# Mutating a minibinder against a Roseobacteraceae Hint domain-containing protein

The target is a Hint domain-containing protein from Roseobacteraceae.

Target sequence: MIARGSKVIIDSARGARRVENLRVGEYVHAPLSGKLCQIKKVYQHVLKLNLGSDWKEHQRPVVVPMLALGKQFPSRSVVVSSSQQIMIAKSQAANRYPVCEWVKASNLPNFGISIEEFPYPEIEYFEIFMSESEMIDVEGIICTSRSSKKVRSVY

Starting binder sequence: NFDDPNDPDSPAGIYKRMSLTEKAKSVAYMIRRFGPVDPDTIRRFVGVANLDVDEVVAEAERILAQ

Predicted structure:
């Protein structure tokens, strides 16, 4: 899930929209496939983090700090849910080339990437659904998204 | 999980649905963003057997030349 105020890339020229302003029928740019993907559904979730019955551990917000994923990205702090799948690149001392991996946002410290706690008692999340699951670009963070066609396991 | 091609929302499931051209675009994107990428990383991310890796890389090189 992506927090309110996060910018999603919507075209090949890196045009952006705040996630809360995305509407059904509009398009996002899938960074890896290079496709423009039409939004089929958008879910909004408002969670009271100071009320333990209102949220699950996988929904706990993670602040990904500015430049935490490299020299350029993210261009500012981005807030995502703990279970949000993101791509990282790691340099290996024995390898001249970076290794790309998919990780849950809460697991970034396992790869030497610092995260911050979300300091506010409430969070507004958005989920974007396309006909098939596509990768989306959130301020330079490559994220997975969801398919409108299937109910999947929350784990 | 990330590596379950039967989970349509996983990275492996996403890559399984990609065409040759889309896989090549993903490799070209990784090279532009992260620099040259080793063949094992390409194989893992594009979910292809060794058969298709050379075709995917050749197409990615054509895309990067544009």
């Amino acid at each position: 899930m992506i927090a309110r105020g996060s910018k999603v890339i919507i075209d090949s020229a890196r045009g952006a929209r705040r996630v809360e302003n995305l509407r059904v029928g509009e398009y996002v740019h899938a960074p890896l496939s290079g496709k423009l993907c039409q939004i089929k559904k958008v879910y909004q979730h408002v969670l009271k983090l100071n009320l333990g019955s209102d949220w699950k551990e996988h929904q706990r917000p993670v602040v990904v700090p500015m430049l935490a994923l490299g020299k350029q990205f993210p261009s500012r702090s981005v807030v995502v849910s703990s279970s949000q799948q993101i791509m990282i690149a790691k340099s290996q001392a024995a390898n001249r080339y970076p290794v790309c991996e998919w990780v849950k946002a809460s697991n970034l410290p396992n790869f030497g990437i610092s995260i911050e706690e979300f300091p506010y008692p409430e969070i507004e999340y958005f989920e974007i659904f396309m006909s098939e699951s596509e990768m989306i670009d959130v301020e330079g963070i490559i994220c997975t998204s969801r398919s409108s066609k299937k109910v999947r396991s929350v784990y | 999980n990330f590596d379950d091609p039967n989970d349509p929302d996983s990275p492996a499931g996403i890559y399984k649905r990609m065409s040759l051209t889309e896989k090549a675009k993903s490799v070209a994107y990784m090279i532009r963003r992260f620099g040259p990428v080793d063949p094992d990383t390409i194989r893992r991310f594009v979910g292809v057997a060794n058969l298709d890796v050379d075709e995917v890389v050749a197409e990615a090189e054509r895309i990067l030349a544009q």

All structures here are predicted, and every verdict on binding is calculated from them rather than measured.

## 1. S26D

S26D, in the binder's second helix, lowers predicted affinity relative to the starting design, our first reference. Binder S26 rests against target L32, and their backbones share a hydrogen bond. The variant cannot be placed reliably, but a charged carboxylate probably fits poorly so close to a leucine and the target backbone. S26 stays.

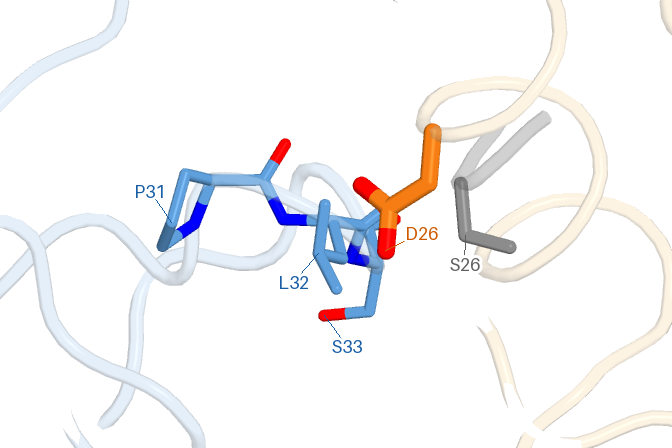
S26D overlaid on the reference pose near target P31, L32 and S33, with the old side chain gray, the new one orange and target residues blue. These views use one predicted model apiece and draw its polar contacts as dashes; some don't hold up in repeat predictions, and the text doesn't count them.

## 2. E22D

Shortening a helix 2 acid with E22D is disfavored by the calculation. Binder E22 touches target S33 and forms a salt bridge with target K35. Aspartate keeps the charge but is one methylene shorter, so it may not reach the lysine as well; the variant's pose is too uncertain to check.

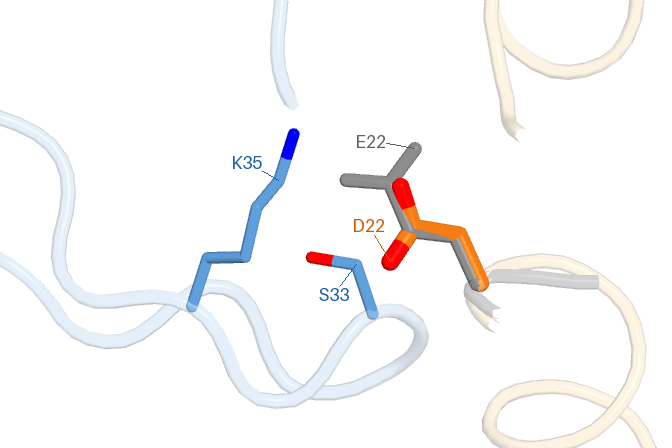
E22D beside target S33 and K35.

## 3. M18V

The M18V variant is expected to be a weaker binder. Binder M18, in the loop between the first two helices, lies against target S33. No dependable pose emerges with valine, whose short, branched side chain may fail to span that gap.

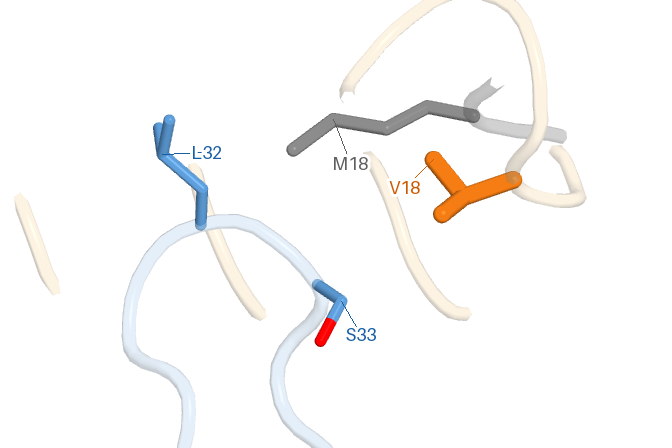
M18V near target L32 and S33.

## 4. R44Q

With R44Q in helix 3, predicted affinity falls. Binder R44 donates a hydrogen bond to the backbone of target C100. Glutamine can donate too, but is shorter and neutral. Lost reach or charge is a plausible cause, though the variant has no trustworthy pose. The starting design remains the reference.

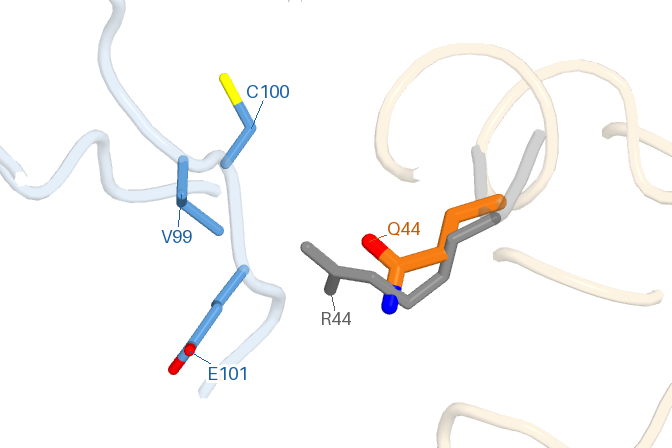
R44Q with target V99, C100 and E101.

## 5. M18Y

M18Y ranks higher and becomes the reference. Tyrosine preserves the loop's contact with target S33, and also touches and hydrogen bonds to target E134. A long ring tipped with a hydroxyl seems to suit this polar patch, enough to offset two losses: binder D9's hydrogen bond to the backbone of target S147, and binder R33's contact with target I142.

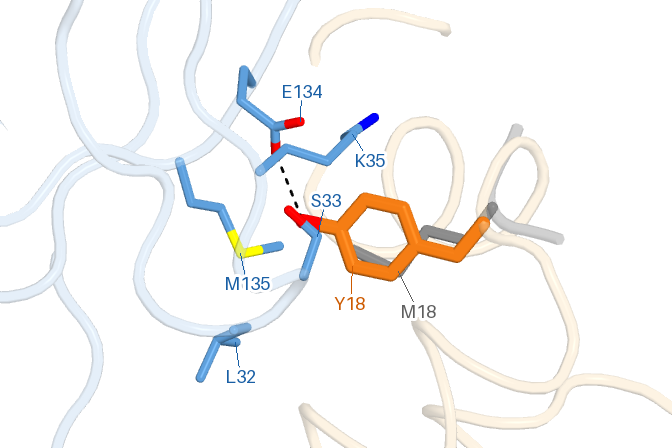
M18Y among target L32, S33, K35, E134 and M135.

## 6. V48L

V48L leaves predicted affinity about the same. Neither side chain at this helix 3 position makes steady contact with the target, which fits a neutral result. The reference keeps V48.

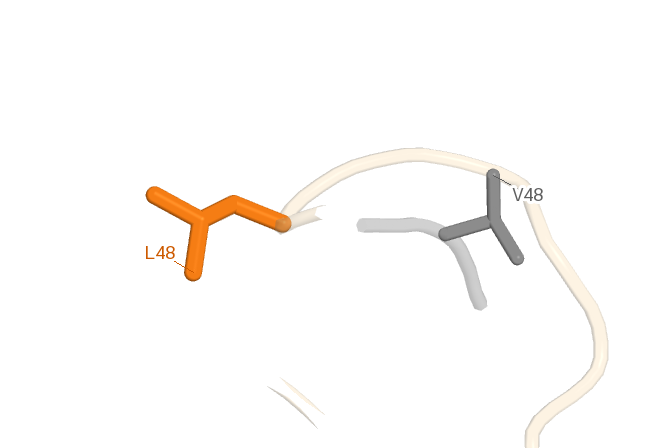
V48L with the old binder overlaid on the new pose and no target residue close enough to draw.

## 7. P8N, K25L and S26Q

Together, P8N, K25L and S26Q make predicted affinity fall sharply. In the reference, binder loop residue P8 grazes target S133, binder K25 lies against target S33, and binder S26 both touches target L32 and hydrogen bonds to its backbone. The variant has no reliable pose. Glutamine might crowd the close approach to L32, consistent with S26D, but the three mutations cannot be judged separately. None is kept.

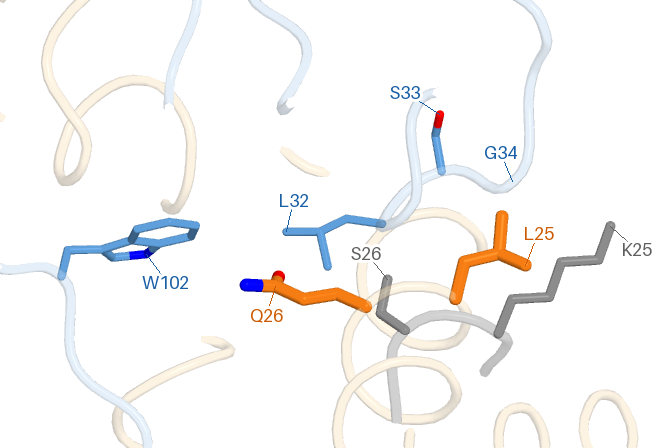
S26Q and K25L with target L32, S33, G34 and W102.

## 8. M30A

The calculation strongly disfavors M30A. From helix 2, binder M30 reaches target strand residues M87 and C100, a nonpolar, sulfur-containing patch well suited to a flexible methionine. Alanine would probably leave a hollow there, although the variant cannot be positioned with confidence.

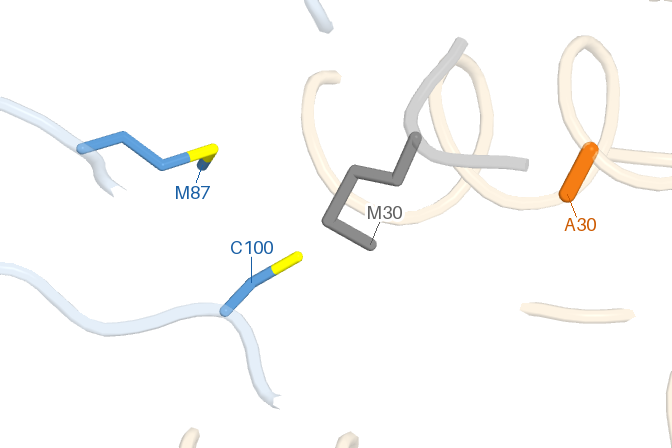
M30A overlaid on the reference pose beside target M87 and C100.

## 9. Y29W

Y29W is expected to give a much weaker binder. Binder Y29, also in helix 2, sits against the hydrophobic side chains of target P31, L32 and I142. Tryptophan remains aromatic but changes the ring's size and shape and lacks the hydroxyl. Without a credible pose, it is unclear which difference matters.

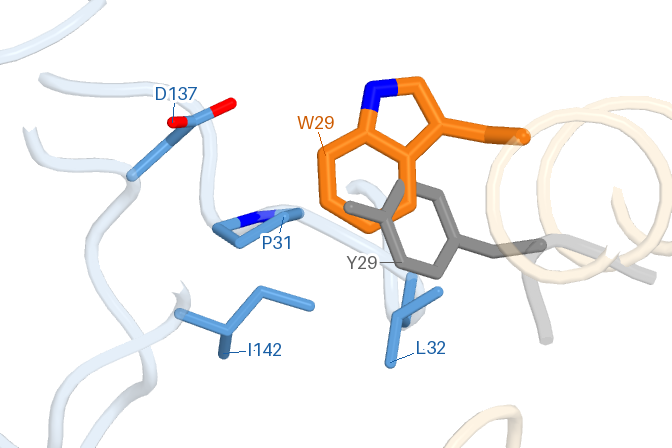
Y29W with target P31, L32, D137 and I142.

## 10. E22N

Predicted affinity is far lower with E22N, and the variant's placement is uncertain. Neutral asparagine cannot reproduce binder E22's salt bridge to target K35. Taken with E22D, this suggests that the position needs both length and negative charge.

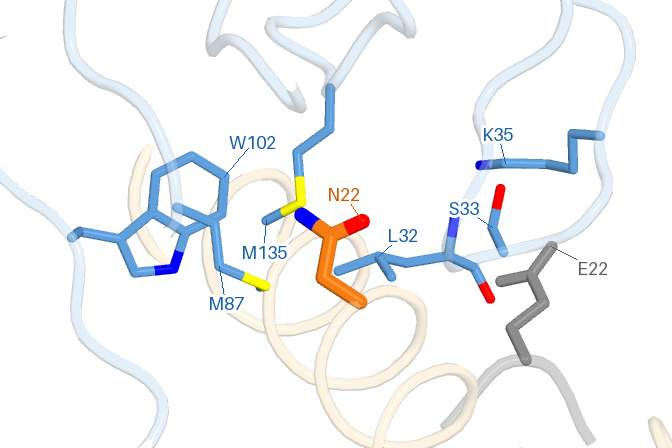
E22N overlaid on the reference pose, with target residues including S33 and K35.

## 11. R33N

The R33N variant ranks lower. Binder R33 extends from helix 2 to lie against target F73 and hydrogen bond to the backbone of target G140. Asparagine only brushes target Q72 and F73, and the hydrogen bond disappears. It appears too short to engage these loops, so R33 stays.

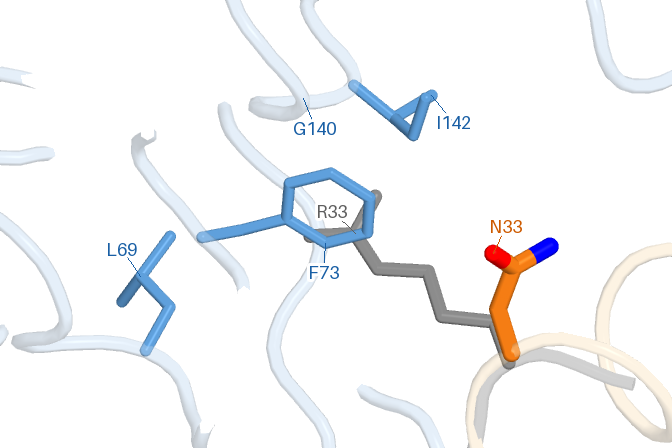
R33N near target L69, F73, G140 and I142.

## 12. N50G

Predicted affinity rises with N50G, which joins M18Y in the reference. Neither residue at this binder loop position steadily touches the target. Elsewhere, binder R33 gains a backbone hydrogen bond to target K71, and binder F45 gains contact with target W102. Glycine's backbone freedom may let the binder settle differently, but no direct contact explains the gain.

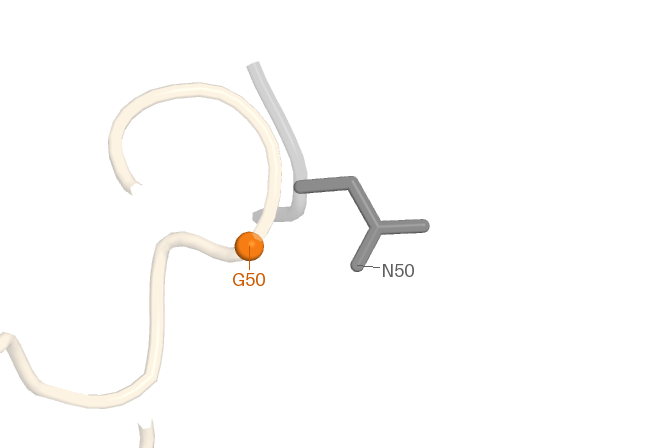
N50G with the old binder overlaid on the new pose and no target residue within drawing distance.

## 13. D3F

D3F ranks about level with the reference and is not adopted. In the binder's opening loop, neither aspartate nor phenylalanine holds a contact with the target. A large hydrophobic side chain seems to offer little when it has no partner surface.

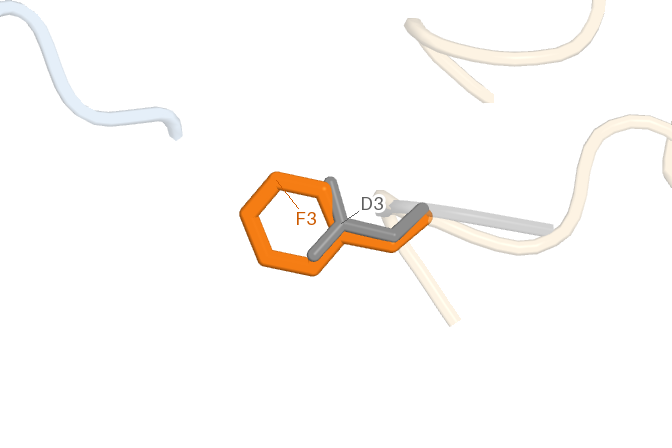
D3F, with no target residue near enough to show.

## 14. Y29F

Removing a hydroxyl through Y29F makes predicted affinity fall steeply. The ring still touches target P31, L32 and I142, but the pose shifts. Binder M30 gains contact with target L32, binder F34 with target I88, and binder R33 forms a salt bridge with target D137. Meanwhile, binder F2 loses target Q85, W102 and V103.

Both replacements for Y29 lack its hydroxyl, which may help set the binder's orientation, although no modelled hydrogen bond supports that idea. Notice that a variant can gain contacts locally while losing a separate patch.

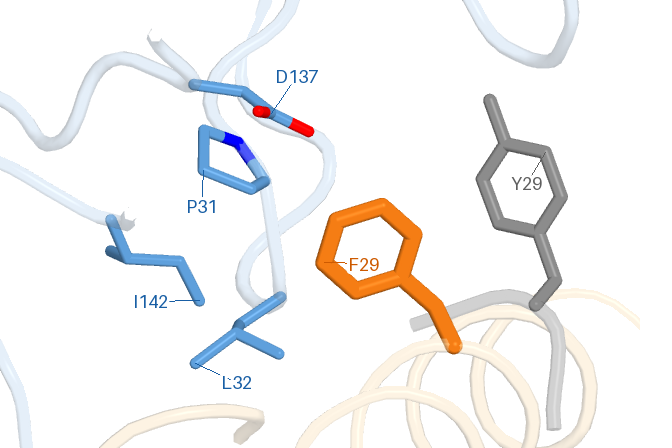
Y29F with the old binder overlaid on the new pose, near target P31, L32, D137 and I142.

## 15. E22I

E22I is heavily disfavored by the calculation. Isoleucine puts a branched hydrocarbon where glutamate meets target S33 and pairs with target K35, and no convincing pose results. All three substitutions here are consistent with a need for that salt bridge at the proper distance.

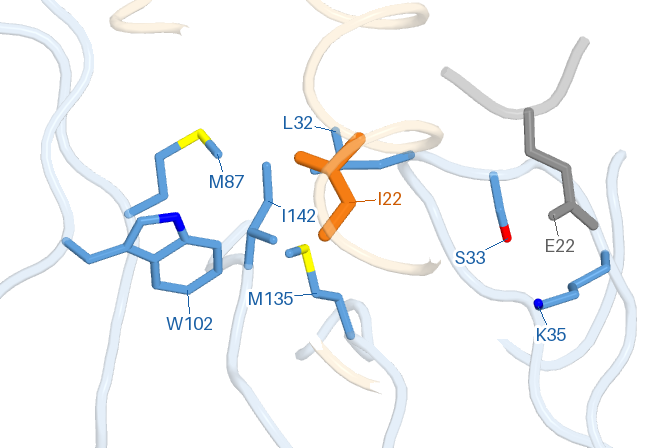
E22I overlaid on the reference pose, with target residues including L32, S33 and K35.

## 16. Y18L

Y18L ranks far below the reference. Binder Y18 touches target S33 and E134, with a hydrogen bond to E134 that leucine cannot make. The variant's pose is unresolved, but the series suggests that reach matters: valine and leucine may fall short, methionine reaches S33, and tyrosine adds a polar partner.

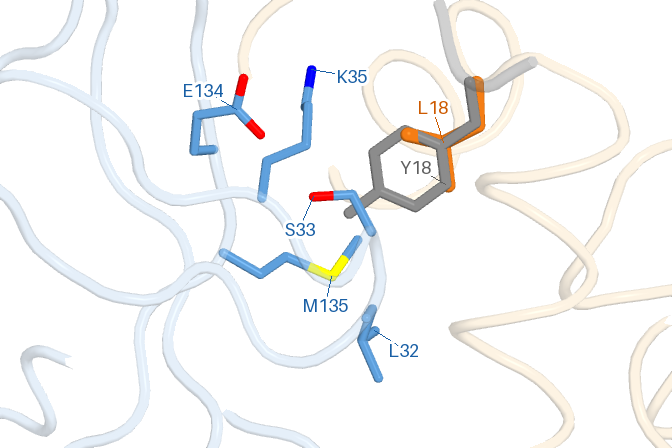
Y18L among target L32, S33, K35, E134 and M135.

## 17. F2L, K23M and V48L

The variant combining F2L, K23M and V48L is expected to be a stronger binder, and all three mutations are kept. Binder L2 touches target Q85, W102 and V103, as F2 does in the reference. Binder positions 23, in helix 2, and 48, in helix 3, have no steady target contact before or after.

Elsewhere, binder D9 gains a backbone hydrogen bond to target Q85, plus packing and a salt bridge with target R146. Binder S26 loses one hydrogen bond to target L32, binder R33 its bond to target K71, and binder F34 its contact with target M87. The D9 gains may outweigh these losses, but no single mutation can take the credit; V48L alone was neutral in an earlier reference.

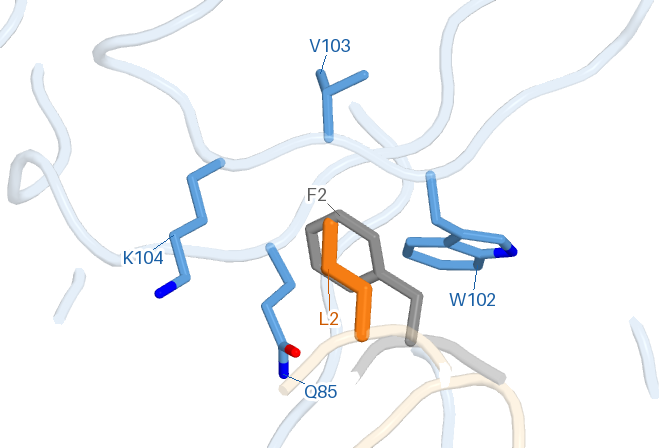
F2L beside target Q85, W102, V103 and K104.

## The final design and what the target wants

The best design is variant 17, carrying F2L, M18Y, K23M, V48L and N50G. Its predicted affinity is far higher than the starting design's, and its interface is modelled with confidence.

Final binder sequence: NLDDPNDPDSPAGIYKRYSLTEMAKSVAYMIRRFGPVDPDTIRRFVGLAGLDVDEVVAEAERILAQ

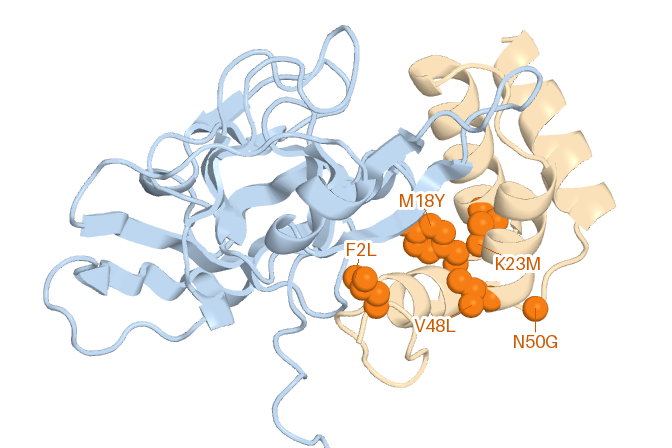
The final complex, with the target pale blue, the binder pale orange and side chains that differ from the start as orange spheres.

The predictions favor preserving the contact face of binder helix 2. That means glutamate at 22 to reach target K35, a small serine at 26 beside target L32, and tyrosine at 29 against target P31, L32 and I142. It also means methionine at 30 over target M87 and C100, and arginine at 33 to reach target F73 and G140.

Outside that helix, they favor tyrosine at binder position 18, bonding to target E134, and glycine at 50. Position 2 accommodates leucine or phenylalanine against target W102 and V103. Arginine is preferred to glutamine at 44, although its contact is absent from the final model. Binder P11, I14 and Y15 together cover target W102, M135 and T144, while binder D9, R17 and D38 pair with target R146, E132 and R96, respectively; these six positions remain untested by mutation.

The calculations argue against shortening side chains that reach the target, removing the charge at binder position 22, enlarging 26, or treating other aromatics as equivalent to Y29.